# Substitutions in an antibody Fv against a HicA family toxin

Target, a bacterial type II toxin-antitoxin system HicA family toxin: MGKVEKVLKKWGTKPTEVSRDEVVNILKRFGFEFDFKKGSHIVVRHTKLINQANFGALGEFTVPTKKGRTVKGFYLKEILVAISIVKGDE

Starting Fv: VH: EVQLVQSGAEVKKPGSSVKVSCKASGGSFLMSGYSWVRQAPGQGLEWMGGYTPVFGTLNYAQKFQGRVTITADESTSTAYMELSSLRSEDTAVYYCARAKFYLKKEYGTVHLIIDYWGQGTLVTVSS VL: DIQMTQSPSSLSASVGDRVTITCRASQSGIEVLNWYQQKPGKAPKLLIYDASNLESGVPSRFSGSGSGTDFTLTISSLQPEDFATYYCQQSSTLPWTFGQGTKLEIK

Computed backbone of the complex, before any changes:
Amino acid sequence: MGKVEKVLKKWGTKPTEVSRDEVVNILKRFGFEFDFKKGSHIVVRHTKLINQANFGALGEFTVPTKKGRTVKGFYLKEILVAISIVKGDE
Amino acid sequence: EVQLVQSGAEVKKPGSSVKVSCKASGGSFLMSGYSWVRQAPGQGLEWMGGYTPVFGTLNYAQKFQGRVTITADESTSTAYMELSSLRSEDTAVYYCARAKFYLKKEYGTVHLIIDYWGQGTLVTVSS
Amino acid sequence: DIQMTQSPSSLSASVGDRVTITCRASQSGIEVLNWYQQKPGKAPKLLIYDASNLESGVPSRFSGSGSGTDFTLTISSLQPEDFATYYCQQSSTLPWTFGQGTKLEIK
Repeated sequence: MGKVEKVLKKWGTKPTEVSRDEVVNILKRFGFEFDFKKGSHIVVRHTKLINQANFGALGEFTVPTKKGRTVKGFYLKEILVAISIVKGDE
Repeated sequence: EVQLVQSGAEVKKPGSSVKVSCKASGGSFLMSGYSWVRQAPGQGLEWMGGYTPVFGTLNYAQKFQGRVTITADESTSTAYMELSSLRSEDTAVYYCARAKFYLKKEYGTVHLIIDYWGQGTLVTVSS
Repeated sequence: DIQMTQSPSSLSASVGDRVTITCRASQSGIEVLNWYQQKPGKAPKLLIYDASNLESGVPSRFSGSGSGTDFTLTISSLQPEDFATYYCQQSSTLPWTFGQGTKLEIK
């Protein structure tokens, strides 16, 4: 089992929070793009999300962070869904 | 492209067991749900249970609890369903079905949507 | 268990007709309702998910609507290739349940 798969399984266990850097590093592995200009929120995009339900015409979603350092586990649901869409079409 | 290839048709005697395999290719085995759905001749579709690797969740329909076992081998991307104590009314086509994740954002709930099906495996139970 | 009841159980229609199939749940609490098409000898195919979202690659003549306990699949202009059995399916409450099916014959 690769390092990425181990992290995704960790996120599937519904942790209270995870490192922001861990989230960014995993998403980079799947080709997501980022915009950090909204304060403690990260805007995340992928072309495969364009016009998918919940991701709109820009194919994007927002990941709130706690003090710019961590992501609450609640937000990992949308991240996992986004990854599944990106990988599910391959 | 996503493909689900199931093991071949089987003829079984009452009281025996059958184990059907489902090899997944394309997409991500980890980031998908896998369900088993059967269809008796001339009848509708009946969900039996499912497994979702990333969440580690395993659920059985109560009707099959105690007779059905669903397992998976992530290293080979293969799902399995075993049905024991077979009866003639278990004669059916057994499908494996892959499900994508869908967020119902209004409620914050993640749902599984079956979007790909295997070719089906006919299991015939006869004396 | 939530029982899904489809109407009608079968129908015949002509090419070009507008066809409507309904699906009613025995209980409230349906968050996600899906529609499948199955042609003879073939596995089912997803048409509509979450009541009204058209699956990629499905013709735009198919549409879905509804909420609560009452849901509808519509084919706006029936084509010869639409001969099939149609199933609704709730994926909100375990066990997931399908309607009994609606067989559509084209004349």

The site centres on two helical stretches of the target, one carrying Glu5, Leu8 and Lys9, the other running from Lys77 to Lys87, with loop residues Asn54 and Glu90 at its edges. Antibody residues are marked HC (heavy chain) or LC (light chain) and numbered sequentially along each chain. All structures and binding outcomes here come from computation, not experiment.

Each candidate is made from and compared with the current lead, initially the starting Fv.

## 1. HC Leu30Gly and HC Lys105Gly

HC Leu30, in CDR-H1, rests against target Glu5, Leu8 and Lys9. HC Lys105, in CDR-H3, contacts target Asn54 and forms a salt bridge with Glu78. With both replaced by glycine, predicted affinity is far lower, and no reliable binding pose emerges. Lost packing, lost charge pairing and looser loops could all contribute.

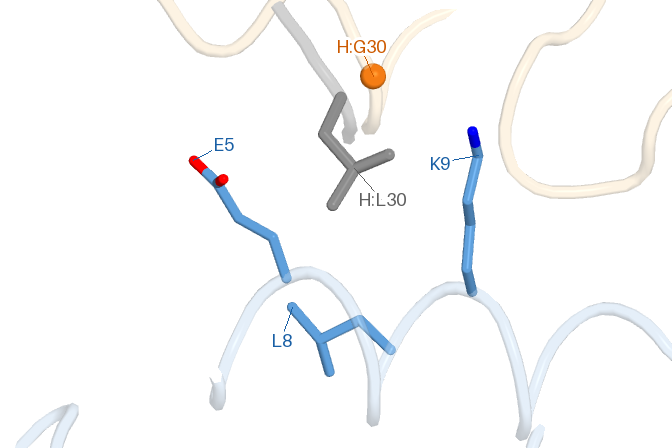
HC Leu30Gly beside target Glu5, Leu8 and Lys9; close-ups show the old side chain in gray, the new in orange and target residues in blue. Each close-up shows one of several predicted models, with close polar atoms joined by dashes; a bond that most other predictions lack is treated as absent in the text.

## 2. HC Val54Ile and LC Tyr49His

HC Val54, in CDR-H2, sits against target Leu8, while framework residue LC Tyr49 only grazes target Ala53. The modelled interface deteriorates. HC Ile54 reaches target Leu8, Lys9 and Leu80, but LC His49 makes no stable contact, and the backbone hydrogen bond from HC Gly108 to target Lys77 disappears. Either substitution could be responsible.

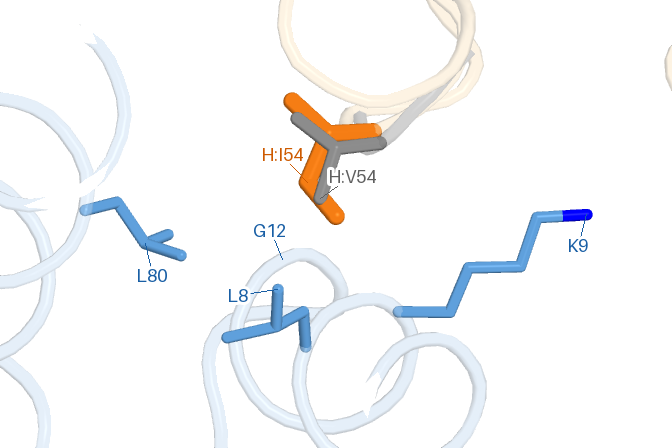
HC Val54Ile with target Leu8, Lys9, Gly12 and Leu80.

## 3. HC Ser28Lys and HC Lys105Leu

HC Ser28, in CDR-H1, touches target Lys87, and HC Lys105 pairs with target Glu78. The predicted effect is strongly negative, leaving the pose uncertain. Leucine cannot keep the salt bridge, and the new lysine may repel target Lys87.

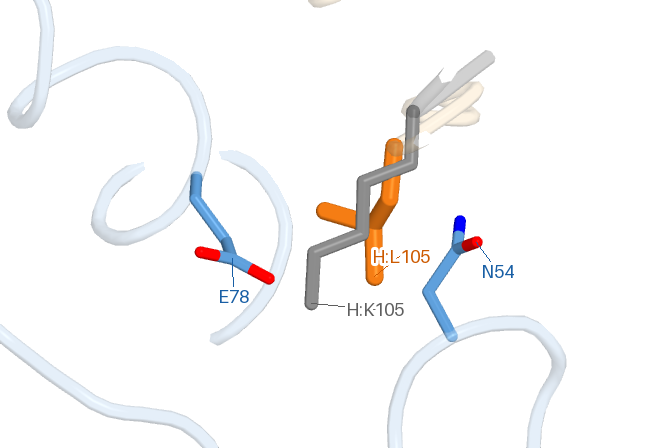
HC Lys105Leu, overlaid on the earlier design's pose, with target Asn54 and Glu78.

## 4. HC Tyr102Phe and HC Lys105Glu

This candidate removes the hydroxyl of HC Tyr102, a CDR-H3 residue brushing target Ala53 and Asn54, and reverses the charge facing target Glu78. Predicted affinity is much lower, with no dependable pose. Repulsion between the glutamates is plausible. Every replacement of HC Lys105 so far fares badly, though each has a companion substitution.

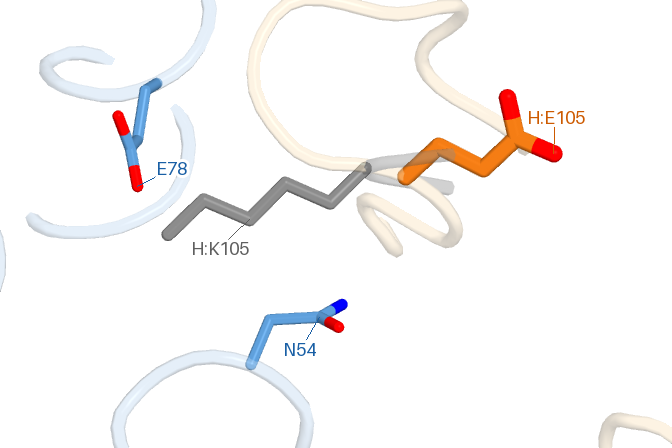
HC Lys105Glu with target Asn54 and Glu78.

## 5. HC Leu30Met

A flexible, unbranched side chain replaces the leucine lying against target Glu5, Leu8 and Lys9. The predicted effect is negative. Methionine touches the same residues, so the contacts do not explain the loss; leucine's branched shape may simply fit better.

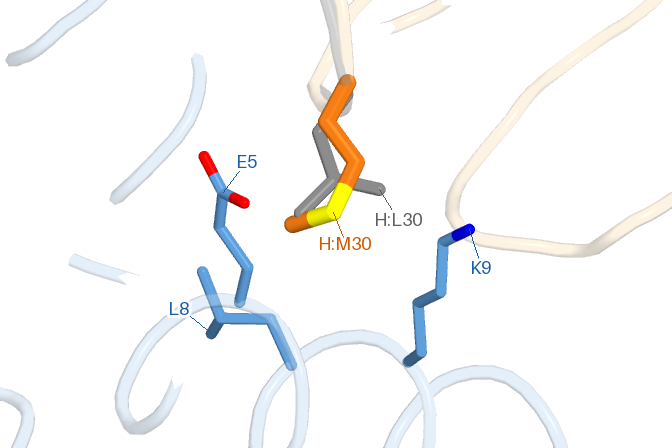
HC Leu30Met with target Glu5, Leu8 and Lys9.

## 6. HC Leu30Glu

The same leucine, beside target Glu5, Leu8 and Lys9, now becomes an acid. The modelled interface deteriorates sharply, and the Fv cannot be placed with confidence. Any attraction to target Lys9 is probably outweighed by putting a charge near hydrophobic Leu8 and acidic Glu5.

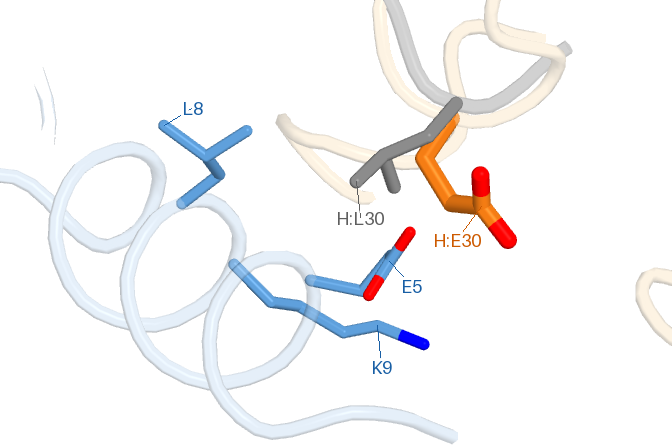
HC Leu30Glu with target Glu5, Leu8 and Lys9.

## 7. HC Val54Met and HC Phe101Thr

HC Val54 contacts target Leu8, and HC Phe101, in CDR-H3, covers target Val81 and Ser84. Predicted affinity is far lower for the pair, and no convincing pose remains. Methionine may crowd its site, or threonine may be too small and polar to cover target Val81.

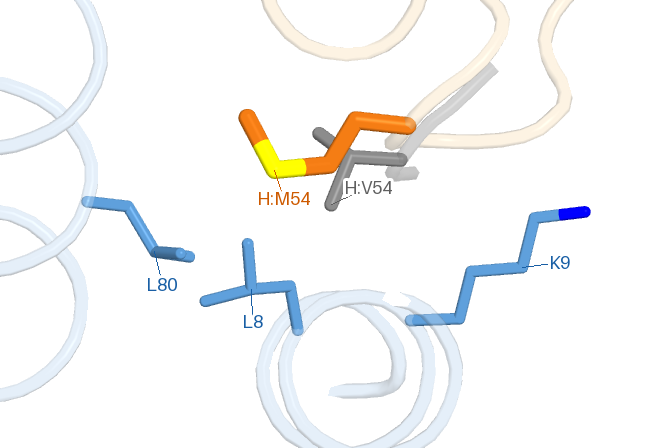
HC Val54Met with target Leu8, Lys9 and Leu80.

## 8. HC Val110Thr

HC Val110, in CDR-H3, nestles against target Lys77 and Val81. Threonine keeps its shape but trades a methyl for a hydroxyl. The predicted effect is strongly negative, with an unresolved pose. Since size hardly changes, the likely cost is burying a polar group against a hydrophobic surface.

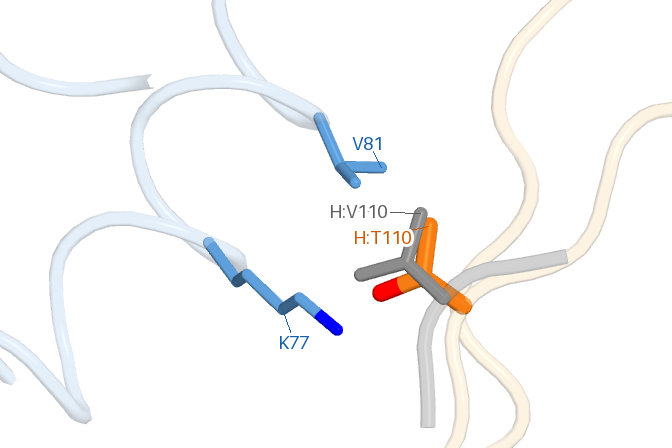
HC Val110Thr with target Lys77 and Val81.

## 9. HC Phe101Met

Methionine replaces the aromatic ring over target Val81 and Ser84. Predicted affinity is higher, and this candidate becomes the current lead. HC Met101 has the same partners, so the reason is not evident from contacts alone. A flexible hydrophobic chain may settle against the helix more easily than a rigid ring.

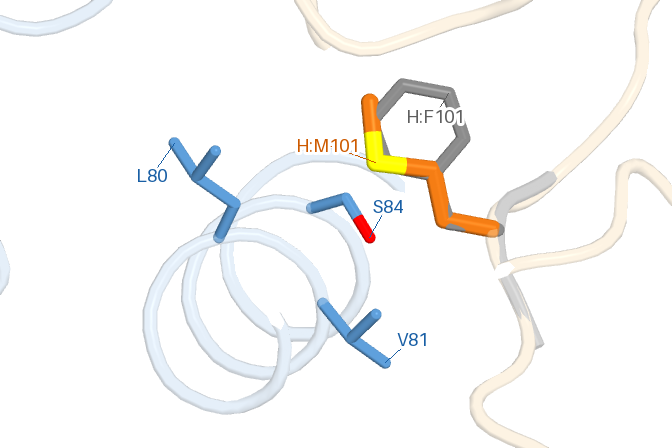
HC Phe101Met with target Leu80, Val81 and Ser84.

## 10. HC Val54Gln

The valine against target Leu8 gives way to a longer, polar residue. The modelled interface deteriorates severely, yielding no trustworthy pose. Both the added length and the amide probably suit this hydrophobic spot poorly.

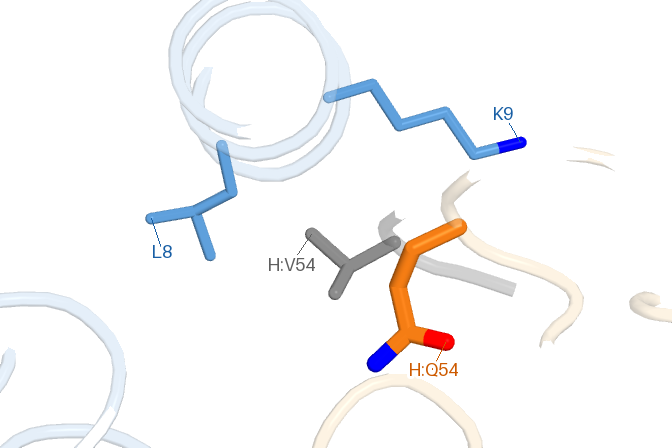
HC Val54Gln, overlaid on the earlier design's pose, with target Leu8 and Lys9.

## 11. LC Tyr49Phe

LC Tyr49, in marginal contact with target Ala53, loses its hydroxyl. Predicted affinity is essentially unchanged, and the current lead stays. LC Phe49 packs against target Ala53, while the backbone hydrogen bond to target Glu90 shifts from HC Glu1 to HC Gly27. The hydroxyl appears dispensable.

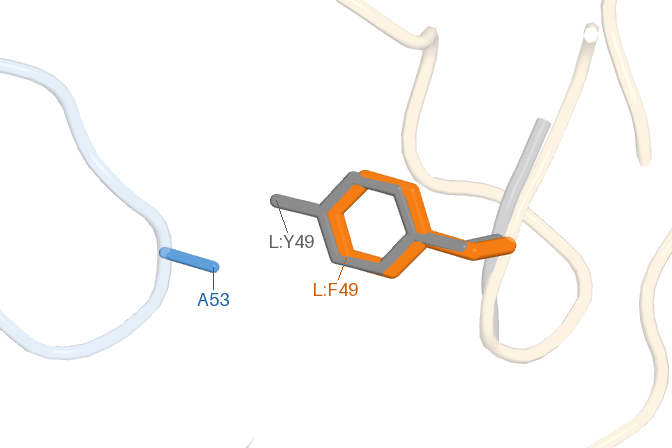
LC Tyr49Phe with target Ala53.

## 12. HC Ser28Trp

The small serine touching target Lys87 becomes a bulky aromatic residue. The modelled interface improves, making this the current lead, with HC Met101 retained.

HC Trp28 hydrogen-bonds to target Glu5 and lies against Leu8, Phe30, Ile83 and Lys87, apparently filling a hydrophobic recess that serine could not reach. Nearby, HC Val2 now contacts target Asp89, HC Arg98 forms a salt bridge with that aspartate, and HC Gly26 makes a backbone hydrogen bond with target Glu90. These gains seem to outweigh the contacts lost between HC Leu30 and target Leu8, HC Met31 and target Ile83, and HC Met101 and target Ser84.

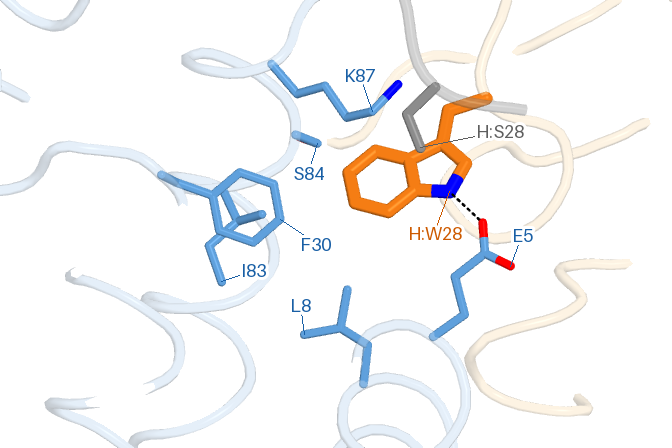
HC Ser28Trp with target Glu5, Leu8, Phe30, Ile83, Ser84 and Lys87.

## 13. HC Val54Leu

In the current lead, HC Val54 touches target Leu8 and Leu80. With leucine there, predicted affinity is much lower. HC Leu54 keeps both partners and HC Met31 regains target Ile83, but HC Phe55 loses target Leu80, and HC Val2 and Gly26 disengage from target Asp89 and Glu90. The extra bulk may displace its neighbour and shift the Fv.

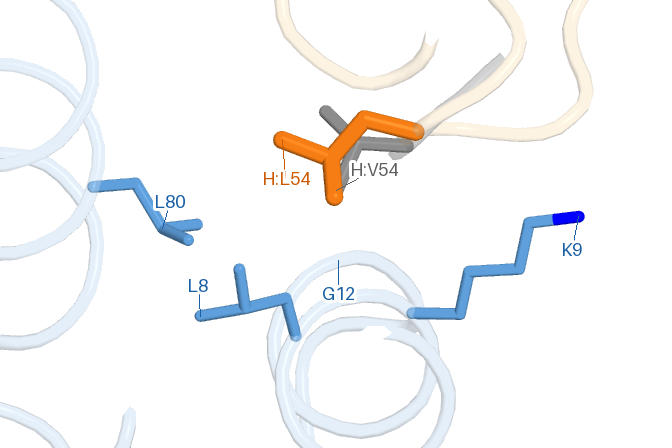
HC Val54Leu with target Leu8, Lys9, Gly12 and Leu80.

## 14. HC Arg98Tyr

HC Arg98, at the base of CDR-H3, forms the salt bridge with target Asp89. The predicted effect of tyrosine is strongly negative. It finds no lasting partner, and the contacts of HC Val2 and Gly26 with the target's tail vanish. HC Asp115 also no longer lies near target Asp89, but relief from that like charge evidently does not compensate. The arginine probably holds the tail in place.

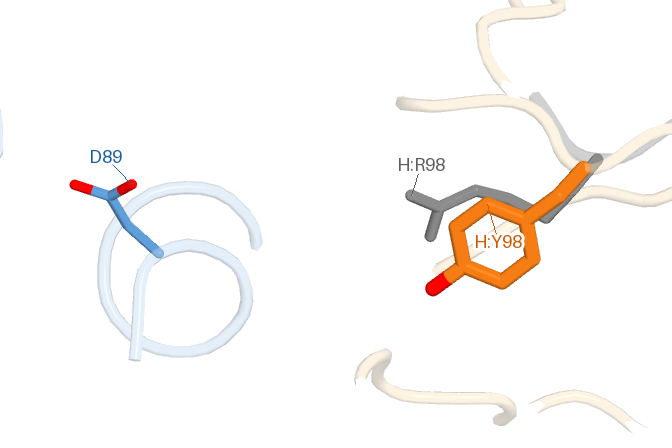
HC Arg98Tyr with target Asp89.

## 15. HC Val54Leu and HC Val110Ile

Two valines grow: HC Val54 against target Leu8 and Leu80, and HC Val110 against target Lys77 and Val81. The modelled interface deteriorates, though less than with HC Val54Leu alone. HC Ile110 keeps its partners, HC Leu54 adds target Lys9, and HC Met31 regains target Ile83. Again HC Phe55 loses target Leu80 and HC Gly26 loses target Glu90, but HC Val2 stays engaged. Isoleucine may partly offset the leucine's cost, although it is not tested alone.

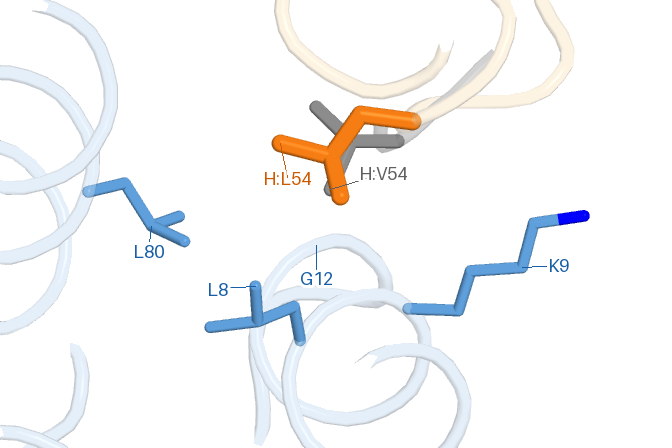
HC Val54Leu with target Leu8, Lys9, Gly12 and Leu80.

## 16. HC Gly27Ser and HC Leu103Tyr

HC Gly27, in CDR-H1, skims target Asp89. HC Leu103, in CDR-H3, contacts target Glu78 and Val81 while its backbone hydrogen-bonds to Asn54. The predicted effect is positive, and both substitutions enter the current lead. The contacts are unchanged, leaving the gain unexplained. Tyrosine may cover the helix more fully, or serine may steady its loop; neither can be credited separately.

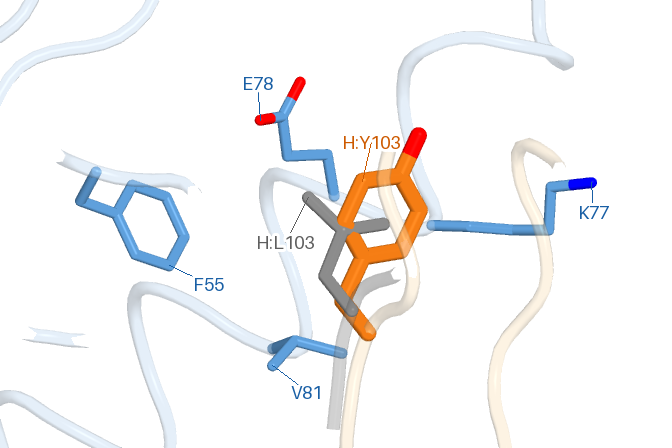
HC Leu103Tyr with target Phe55, Lys77, Glu78 and Val81.

## 17. HC Tyr103Trp

A larger ring replaces HC Tyr103, which lies on target Glu78 and Val81 and bonds through its backbone to Asn54. The predicted effect is about neutral, so tyrosine stays. HC Trp103 keeps those contacts, reaches target Phe55 and Lys77, and hydrogen-bonds to Glu78. However, HC Lys105 loses its salt bridge to that glutamate, which may cancel the gains.

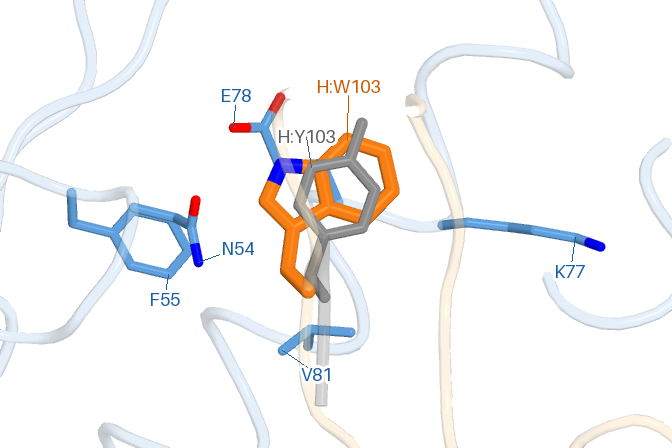
HC Tyr103Trp with target Asn54, Phe55, Lys77, Glu78 and Val81.

## 18. HC Gly108Leu

HC Gly108, in CDR-H3, makes a backbone hydrogen bond to target Lys77. With leucine, the modelled interface holds roughly steady, and the current lead is kept. The hydrogen bond gives way to packing against target Phe74, apparently an even exchange.

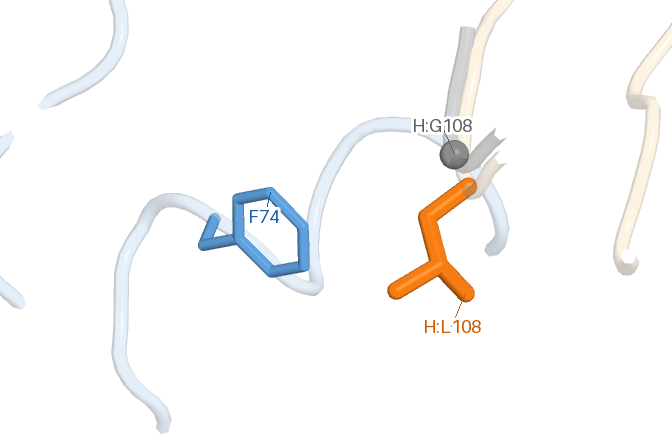
HC Gly108Leu with target Phe74.

## The final design

The best design overall is candidate 16: VH: EVQLVQSGAEVKKPGSSVKVSCKASGSWFLMSGYSWVRQAPGQGLEWMGGYTPVFGTLNYAQKFQGRVTITADESTSTAYMELSSLRSEDTAVYYCARAKMYYKKEYGTVHLIIDYWGQGTLVTVSS VL: DIQMTQSPSSLSASVGDRVTITCRASQSGIEVLNWYQQKPGKAPKLLIYDASNLESGVPSRFSGSGSGTDFTLTISSLQPEDFATYYCQQSSTLPWTFGQGTKLEIK

It carries HC Gly27Ser, Ser28Trp, Leu103Tyr and Phe101Met, with the light chain unchanged. Its predicted affinity is far higher than that of the starting Fv, and its interface is modelled with confidence.

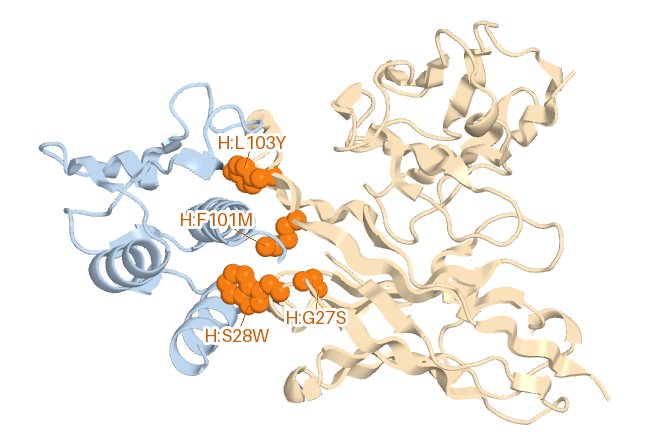
The final complex, with the target in pale blue, the binder in pale orange and side chains that differ from the start as orange spheres.

## What this target wants

The predictions favor closely fitted hydrophobic side chains on the helices. HC 28 benefits from tryptophan, which reaches target Leu8, Phe30 and Ile83 while hydrogen-bonding to Glu5. Beside it, HC 30 does best with leucine and HC 54 with compact valine, while HC Met31 and Phe55 cover target Leu80. Around target Val81, the preferred set is methionine at HC 101, tyrosine or tryptophan at HC 103, and a nonpolar residue such as valine at HC 110.

At the edges, the models favor positive charges facing target acids: HC Arg98 for Asp89 and, on less direct evidence, HC Lys105 for Glu78. Backbone hydrogen bonds to target Asn54, Lys77 and Glu90 complete the interface, though the one to Lys77 appears exchangeable for packing.

The predictions argue against larger residues at HC 54, an acid at HC 30, a polar group at HC 110, and removing either positive charge without a compensating contact. Extra contacts alone do not ensure higher predicted affinity, particularly when they cost a neighbouring residue its own.